A tryptophan lies amid the strands that form this site on the Apple domain of Caenorhabditis elegans protein let-653. A 91-residue minibinder meets the site with its first strand and its second and third helices. The structures and every effect on binding described here come from computation, so they are plausible guesses rather than measurements.

The target sequence is CNSFYVRWPRVRLNFKAVAEARLSLKGCQSACSLGEDPVSPGKQLECAAVNHQASPDGFSHLCAVFQPHQLQNVDGYVEADDRFTFYWKYC

The binder starts as SLVSYFKISIGDDKEFTVNLAKIKKQAKGMSEKEARKFMDKKIEKLAKELAEAIKERLKEKGAEFDYEKTVKFIKALFKVFFEEVLKEVLQ

The two are predicted to dock like this:
């Protein structure tokens, strides 16, 4: 899909991610937009949203992937966390 | 410091801004019950406004848009930030 993201600073989902990888923001969003496993490019992994660790030093990168079924009801699973930015994918 | 404003990005070219300092000032002096009710109304209004901005972005793509699910999701995210504001107001 031709996606764009809604960016929520200083927040993360506290569900267990279906995949985690060390990726730049561009890499994290690219994998999510293509529906590819961030650890294994070429493997399919459906993605609706990501947590990305927005470290002040710019070197700690975490890309955590969440699938559509995890986003049906997020009440109680959203945490404030200055280290993270949440990106919600829209097609 | 991020004391006065909270900014949500929609794609690369639009921002939605919440004036947290104004909300905190408006709630000053309220009882807990009054402040929670005020903030629930504010969250509802802001969530609808942001959902409309996302809908407008999607309109040009012809994509389906579940307005009610999107509003519900946005409210869950705003609750995180407004609980922090509420704690500061009530101390």
């Amino acid at each position: 899909c031709n996606s764009f993201y809604v960016r929520w600073p200083r927040v993360r989902l506290n569900f267990k991610a279906v995949a985690e990888a060390r990726l730049s923001l561009k890499g994290c969003q690219s994998a999510c937009s293509l529906g590819e496993d961030p650890v294994s490019p070429g493997k399919q992994l459906e993605c609706a949203a990501v947590n990305h660790q927005a470290s002040p030093d710019g070197f700690s990168h975490l890309c955590a992937v969440f699938q559509p079924h995890q986003l049906q009801n997020v009440d109680g699973y959203v945490e404030a966390d200055d280290r993270f930015t949440f990106y919600w994918k829209y097609c | 410091s991020l004391v006065s404003y909270f900014k949500i990005s929609i794609g690369d070219d639009k921002e939605f801004t919440v004036n947290l300092a104004k909300i905190k000032k408006q709630a000053k002096g309220m009882s807990e019950k009054e402040a929670r009710k005020f903030m629930d109304k504010k969250i509802e209004k802001l969530a609808k406004e942001l959902a409309e901005a996302i809908k407008e972005r999607l309109k040009e793509k012809g994509a389906e848009f579940d307005y009610e699910k999107t509003v519900k999701f946005i409210k869950a995210l705003f609750k995180v930030f407004f609980e922090e504001v509420l704690k500061e107001v009530l101390q």

Each mutant is built on, and compared with, the working design, meaning the best binder up to that point.

If we make V3P+I74H, do we lose affinity? No, we gain a little in the prediction. On helix 3, I74 only rests against target W8, whereas histidine keeps that contact and adds hydrogen bonds to target W8 and Y90. Its polar ring may suit these aromatics, which each carry a polar group. Loop residue 3 goes from no steady contact to grazing target R10, and neither edit can be credited alone. Both enter the working design.

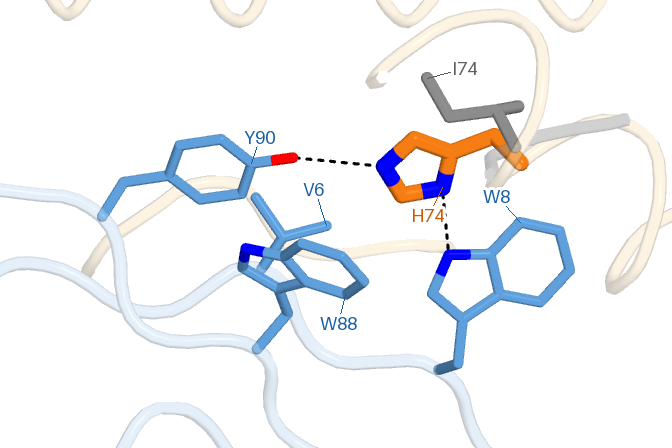
I74H beside target V6, W8, W88 and Y90, with the old side chain gray, the new one orange and target residues blue. Dashes in these pictures mark polar contacts in a single prediction; the text counts only contacts that most of the models share.

Is it true that F6Y+R57E would leave binding to the target unaffected? Yes, essentially unaffected, as modelled. On the binder's strand, Y6 keeps the phenylalanine's contacts with target W8 and P9 and adds a hydrogen bond to the P9 backbone. On helix 2, E57 leans on target F4 as arginine does. Binder H74 loses both hydrogen bonds, perhaps offsetting the new one. Neither edit is kept.

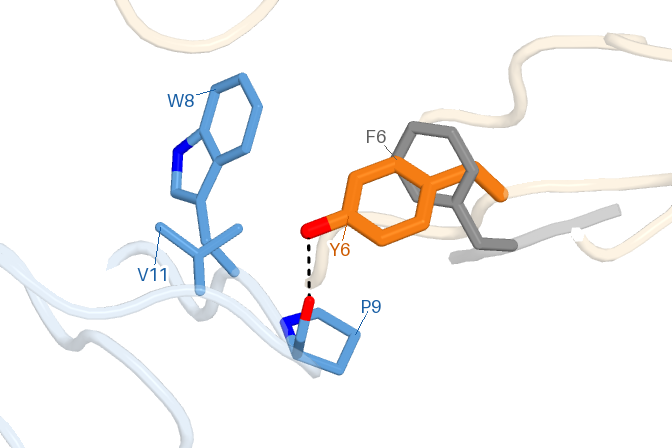
F6Y near target W8, P9 and V11.

If we swap in the K61Y+F81S mutant, does the binder hold onto the target any differently? Yes, its predicted hold weakens. Binder F81, on helix 3, covers target W8, R10 and V11, while serine only brushes W8. Binder residue 61 trades a hydrogen bond to the backbone of target N2 for simple packing. Lost hydrophobic cover is a plausible cause, though either edit could contribute, and both are dropped.

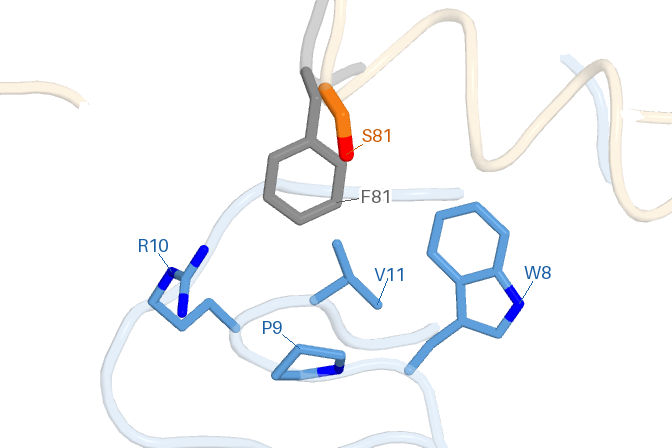
F81S with target W8, P9, R10 and V11.

Should I expect H74M+L77F to leave binding intact, or change it? Expect it to stay intact. Methionine still lies against target W8 but cannot reproduce the histidine's hydrogen bonds. One turn along helix 3, F77 keeps the leucine's contacts with target W8, V78 and F86 and also reaches V11. Extra packing may compensate, or those bonds may be worth little. The working design stands.

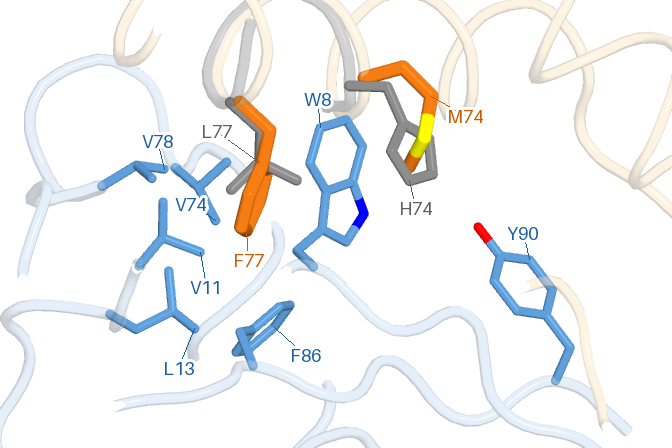
H74M+L77F among target W8, V11, V78, F86 and Y90.

If we make K7L+T70F, do we lose affinity? Yes, predicted affinity falls. Binder strand residue 7 only skims target R7 and P9, as either lysine or leucine. On helix 3, T70 hardly reaches target Y90, while phenylalanine presses on both W88 and Y90, and binder H74 loses its bond to Y90. The ring may crowd this corner, but the contacts do not settle the cause. Both edits are set aside.

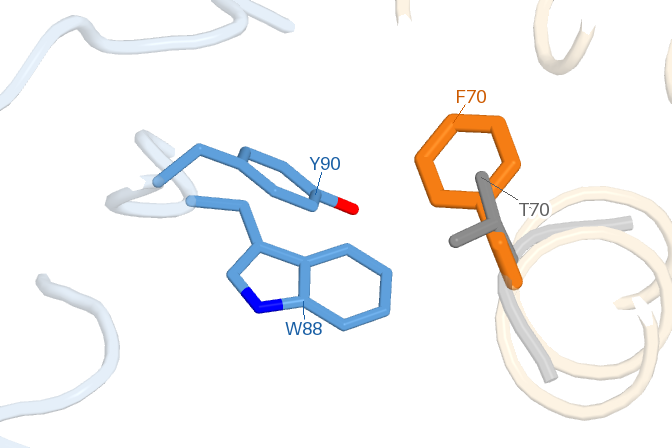
T70F next to target W88 and Y90.

Is it true that A76S+L77I would leave binding unaffected? Yes, computed binding is about the same. On helix 3, A76 touches target V74 and D75, and serine gives up V74 while hydrogen bonding to D75. Binder I77 retains target W8, V78 and F86 and adds V11, suggesting that this hydrophobic patch accepts several shapes of nonpolar side chain. Neither edit is carried forward.

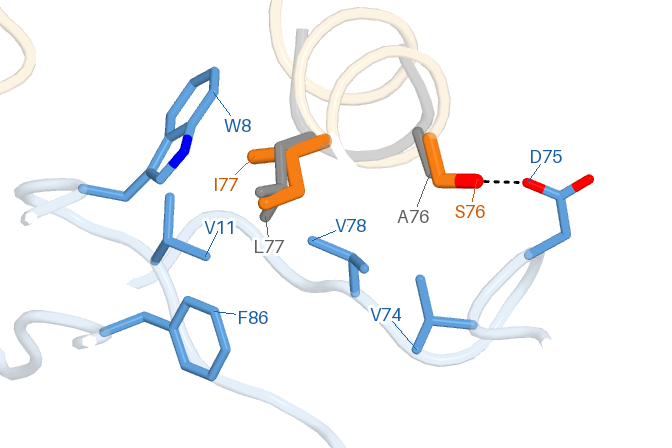
A76S+L77I with target W8, V11, V74, D75, V78 and F86.

If we swap in G11W+K61H, does the binder hold on any differently? Yes, it is predicted to hold less well. Loop residue 11 keeps its backbone hydrogen bond with target Y5, but its new indole settles on target F4. So does binder H61, which lacks the lysine's bond to target N2. Binder I10 and R57 both lose F4, so the new rings may be displacing better packing. The mutant is discarded.

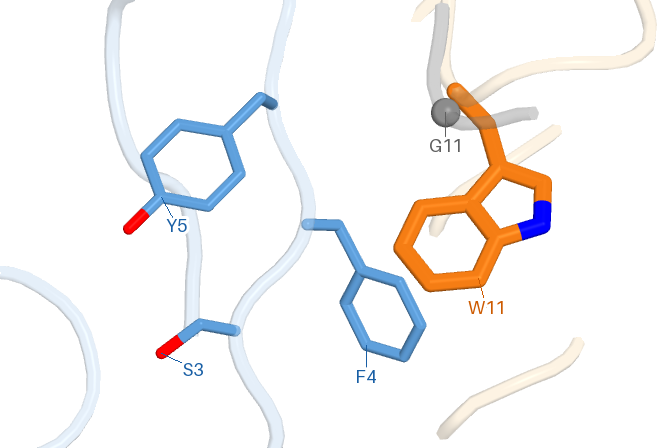
G11W alongside target S3, F4 and Y5.

Should I expect K7Y+F73W to leave binding intact, or change it? The prediction leaves it intact. Binder residue 7 remains at the fringe of target R7 and P9. On helix 3, F73 lies against target V74, F86 and W88; tryptophan keeps only W88 of these and hydrogen bonds to the backbone of target L71. The exchange appears roughly even, and the working design is unchanged.

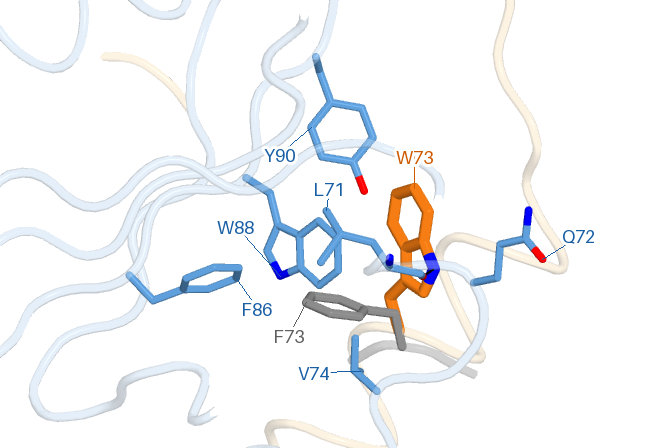
F73W among target L71, V74, F86 and W88.

If we make R57L+L77Q, do we lose affinity? Yes, modelled affinity falls. Binder residue 57 still meets target F4, although binder I10 no longer does. Q77 keeps the leucine's neighbors, target W8, V78 and F86, and adds W88. Contact alone need not help, since burying an amide without a hydrogen bond partner costs energy. That is a likely explanation, though the edits are not separated, and neither is kept.

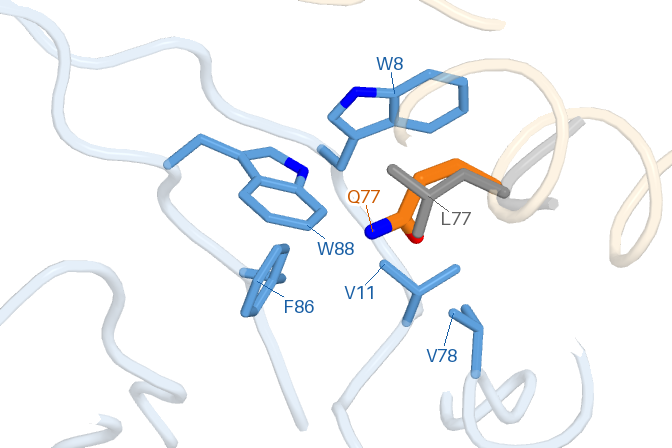
L77Q amid target W8, V11, V78, F86 and W88.

Is it true that S9Y+I54M would leave binding unaffected? No, binding is predicted to drop. Binder Y9 preserves the serine's backbone pairing with target R7 and also reaches P9. On helix 2, M54 meets target V6 and Y90 as isoleucine does. However, binder H74 loses both hydrogen bonds and binder F81 leaves target W8. The longer methionine might unsettle nearby packing, but the cause is uncertain. The working design stays.

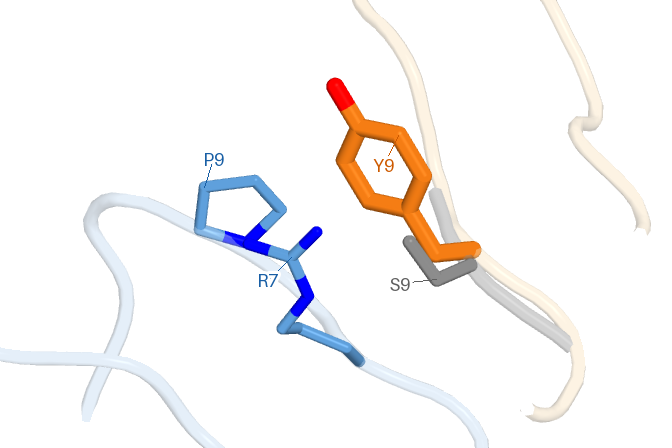
S9Y beside target R7 and P9.

If we swap in P3Y+S9W, does the binder hold on any differently? Not really; its modelled hold is much as before. Binder residue 3 still only grazes target R10, and W9 keeps the serine's packing and backbone hydrogen bond with target R7. Strand pairing uses main-chain atoms, which may be why so large a side chain is tolerated. Neither edit is adopted.

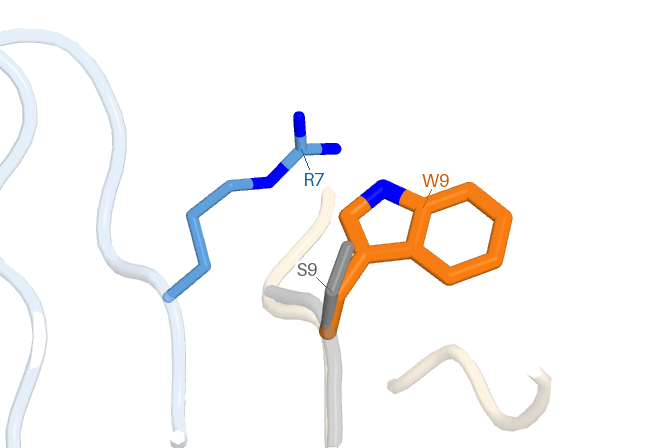
S9W next to target R7.

Should I expect I8W+R57D to leave binding intact, or change it? Expect a large change for the worse. The binder's I8 rests on target W8, but its replacement only brushes target R7, and the short D57 loses target F4. The binder shifts position, and its S9 and G11 lose their backbone bonds to target R7 and Y5. Possibly the indole cannot fit where isoleucine sits and pries the strands apart, though aspartate may contribute. Both edits are dropped.

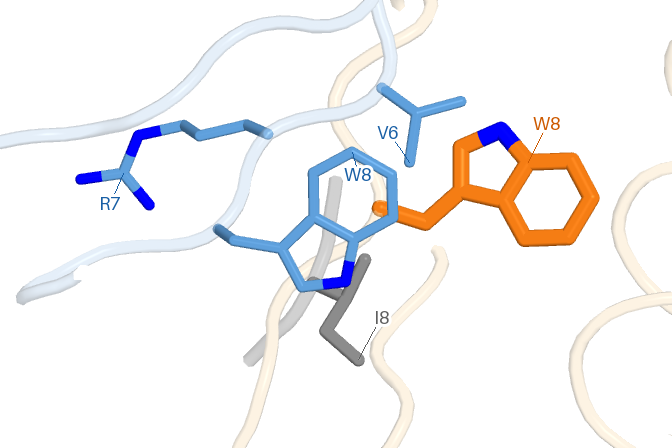
Binder edit I8W with target V6, R7 and W8.

If we make F73L+H74M, do we lose affinity? No, predicted affinity is kept. Binder L73 holds target V74 and W88 but lets go of F86, while M74 stays on target W8 without the histidine's hydrogen bonds. Neither ring seems essential to this stretch of helix 3 when nonpolar side chains take over. The working design remains as it is.

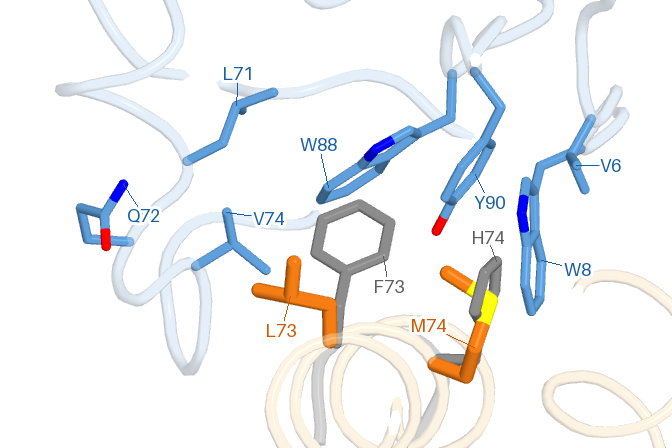
F73L+H74M near target W8, V74, W88 and Y90.

Is it true that K61H+H74M would leave binding unaffected? Yes, essentially so in the prediction. Binder H61 loses the lysine's hydrogen bond and scarcely reaches target N2, while M74 gives up its polar bonds and lies on target W8 and W88. Tolerance of K61H here hints that G11W is the more costly half of G11W+K61H. Nothing is carried forward.

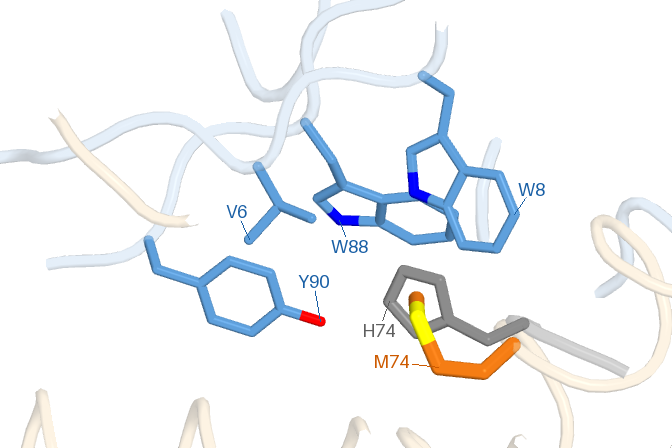
H74M among target V6, W8, W88 and Y90.

If we swap in G11Y+K69T, does the binder hold on any differently? Yes, its computed hold loosens. Tyrosine at binder position 11 lands on target F4, the backbone bond to target Y5 disappears, and binder I10 again loses F4. On helix 3, residue 69 goes from skimming target L71 and Q72 to skimming only Q72. Both mutants with a ring at 11 fare worse, suggesting that this loop suits glycine. This one is also left behind.

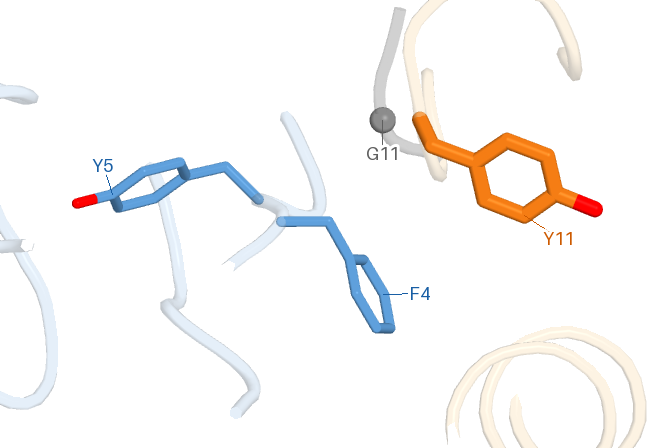
G11Y beside target F4 and Y5.

Should I expect L58V+A63G to leave binding intact, or change it? Expect a slight change for the better. On helix 2, valine keeps the leucine's contacts with target F4 and Y90. In the following loop, G63 grazes target C1 as well as C91, and binder K69 now rests on target W88. Smaller residues may let the binder settle more comfortably, though the contacts explain little. Both edits join the working design.

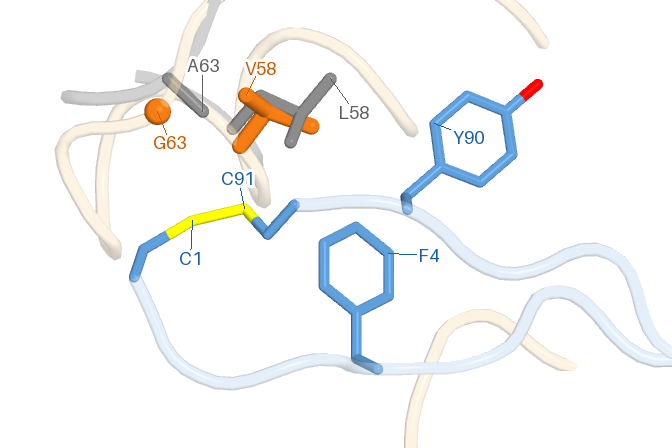
L58V+A63G with target C1, F4, Y90 and C91.

If we make R57E+F73G, do we lose affinity? No, we are predicted to gain it. Binder E57 keeps the contact with target F4, while G73 gives up the ring's packing on target V74, F86 and W88, retaining only faint contact with V74 and W88. Binder K69 moves from target W88 to L71, binder K72 reaches target N73, and binder H74 adds target V6. Removing bulk may let helix 3 seat better, although glutamate could share the credit. Both edits are carried forward.

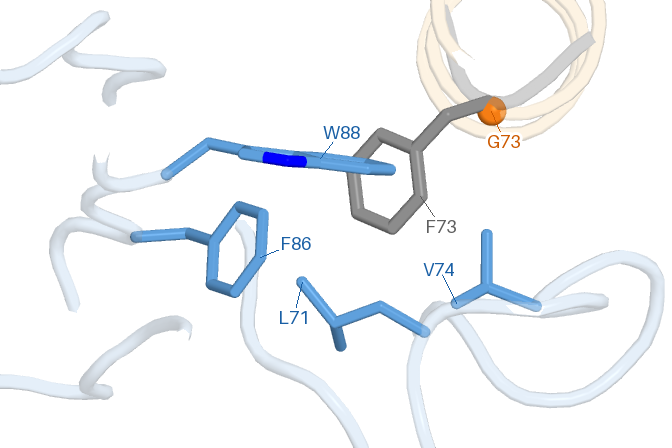
F73G near target L71, V74, F86 and W88.

Is it true that I8V+H74A would leave binding unaffected? Yes, modelled binding hardly moves. Binder V8 rests on target W8 as isoleucine does. Binder A74 also keeps W8, but loses both hydrogen bonds and the contacts with target V6 and W88. The contacts do not explain why this costs so little, and they caution against treating the histidine as an anchor. The working design stands.

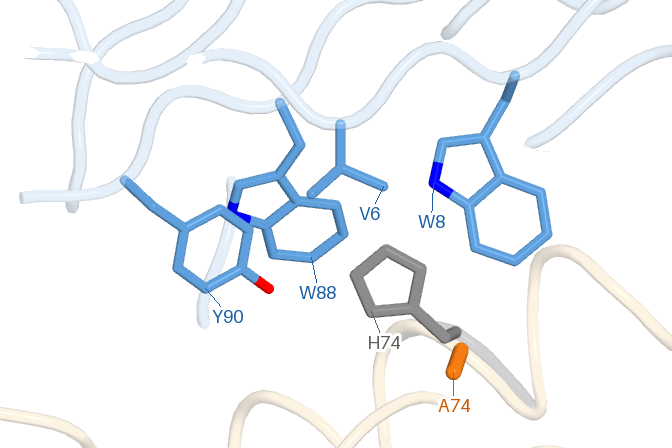
H74A beside target V6, W8, W88 and Y90.

If we swap in A76Y+K79Y, does the binder hold on any differently? Not really; the predicted hold is about the same. On helix 3, Y76 touches target V74 and D75 just as alanine does, while Y79 loses the lysine's salt bridge to D75 and finds no steady partner. Water may compete for this edge of the site, making the charge pair worth little. Neither edit is kept.

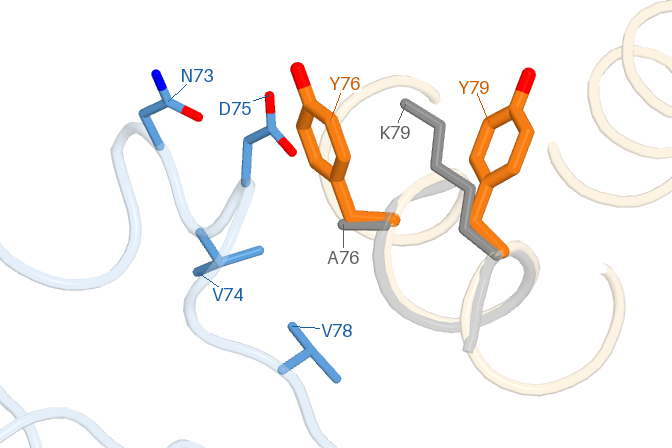
A76Y+K79Y with target N73, V74, D75 and V78.

The best design overall combines V3P+I74H, L58V+A63G and R57E+F73G. It is predicted to bind far better than the start, and its interface is modelled with confidence.

Its sequence is SLPSYFKISIGDDKEFTVNLAKIKKQAKGMSEKEARKFMDKKIEKLAKELAEAIKEEVKEKGGEFDYEKTVKGHKALFKVFFEEVLKEVLQ

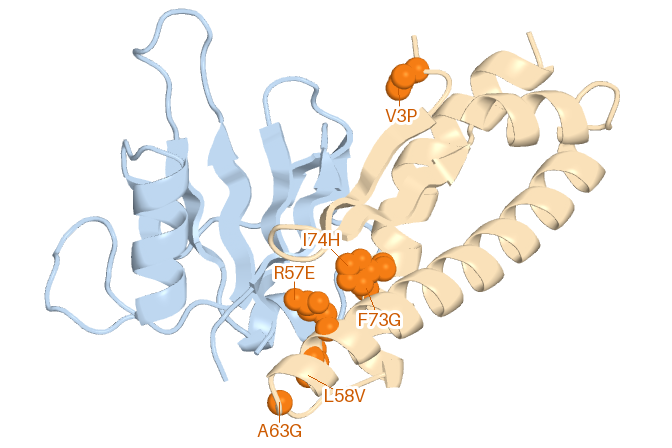
The final complex, with the target pale blue, the binder pale orange and side chains that differ from the start as orange spheres.

What, then, does this target want from a binder? The predictions favor backbone pairing of binder positions 9 and 11 with target R7 and Y5, together with a largely nonpolar collar around target W8, made of binder F6, I8, L50, H74, L77, F78 and F81. They favor isoleucine or valine at 8, glycine at 11, a hydrophobic side chain at 77 and a retained ring at 81. Histidine at 74 offers hydrogen bonds, but mutants with methionine or alanine do about as well. Over target F4 and Y90, they favor compact branched residues such as binder I54 and V58, and the best design pairs glycine at 73 with glutamate at 57.

As for what to avoid, the predictions disfavor mutants with large rings at binder positions 8, 11 or 70, glutamine at 77 or serine at 81, with the caution that each comes alongside a second edit. Added contacts do not reliably improve predicted binding, and the steepest fall comes when the pairing between the two strands is lost.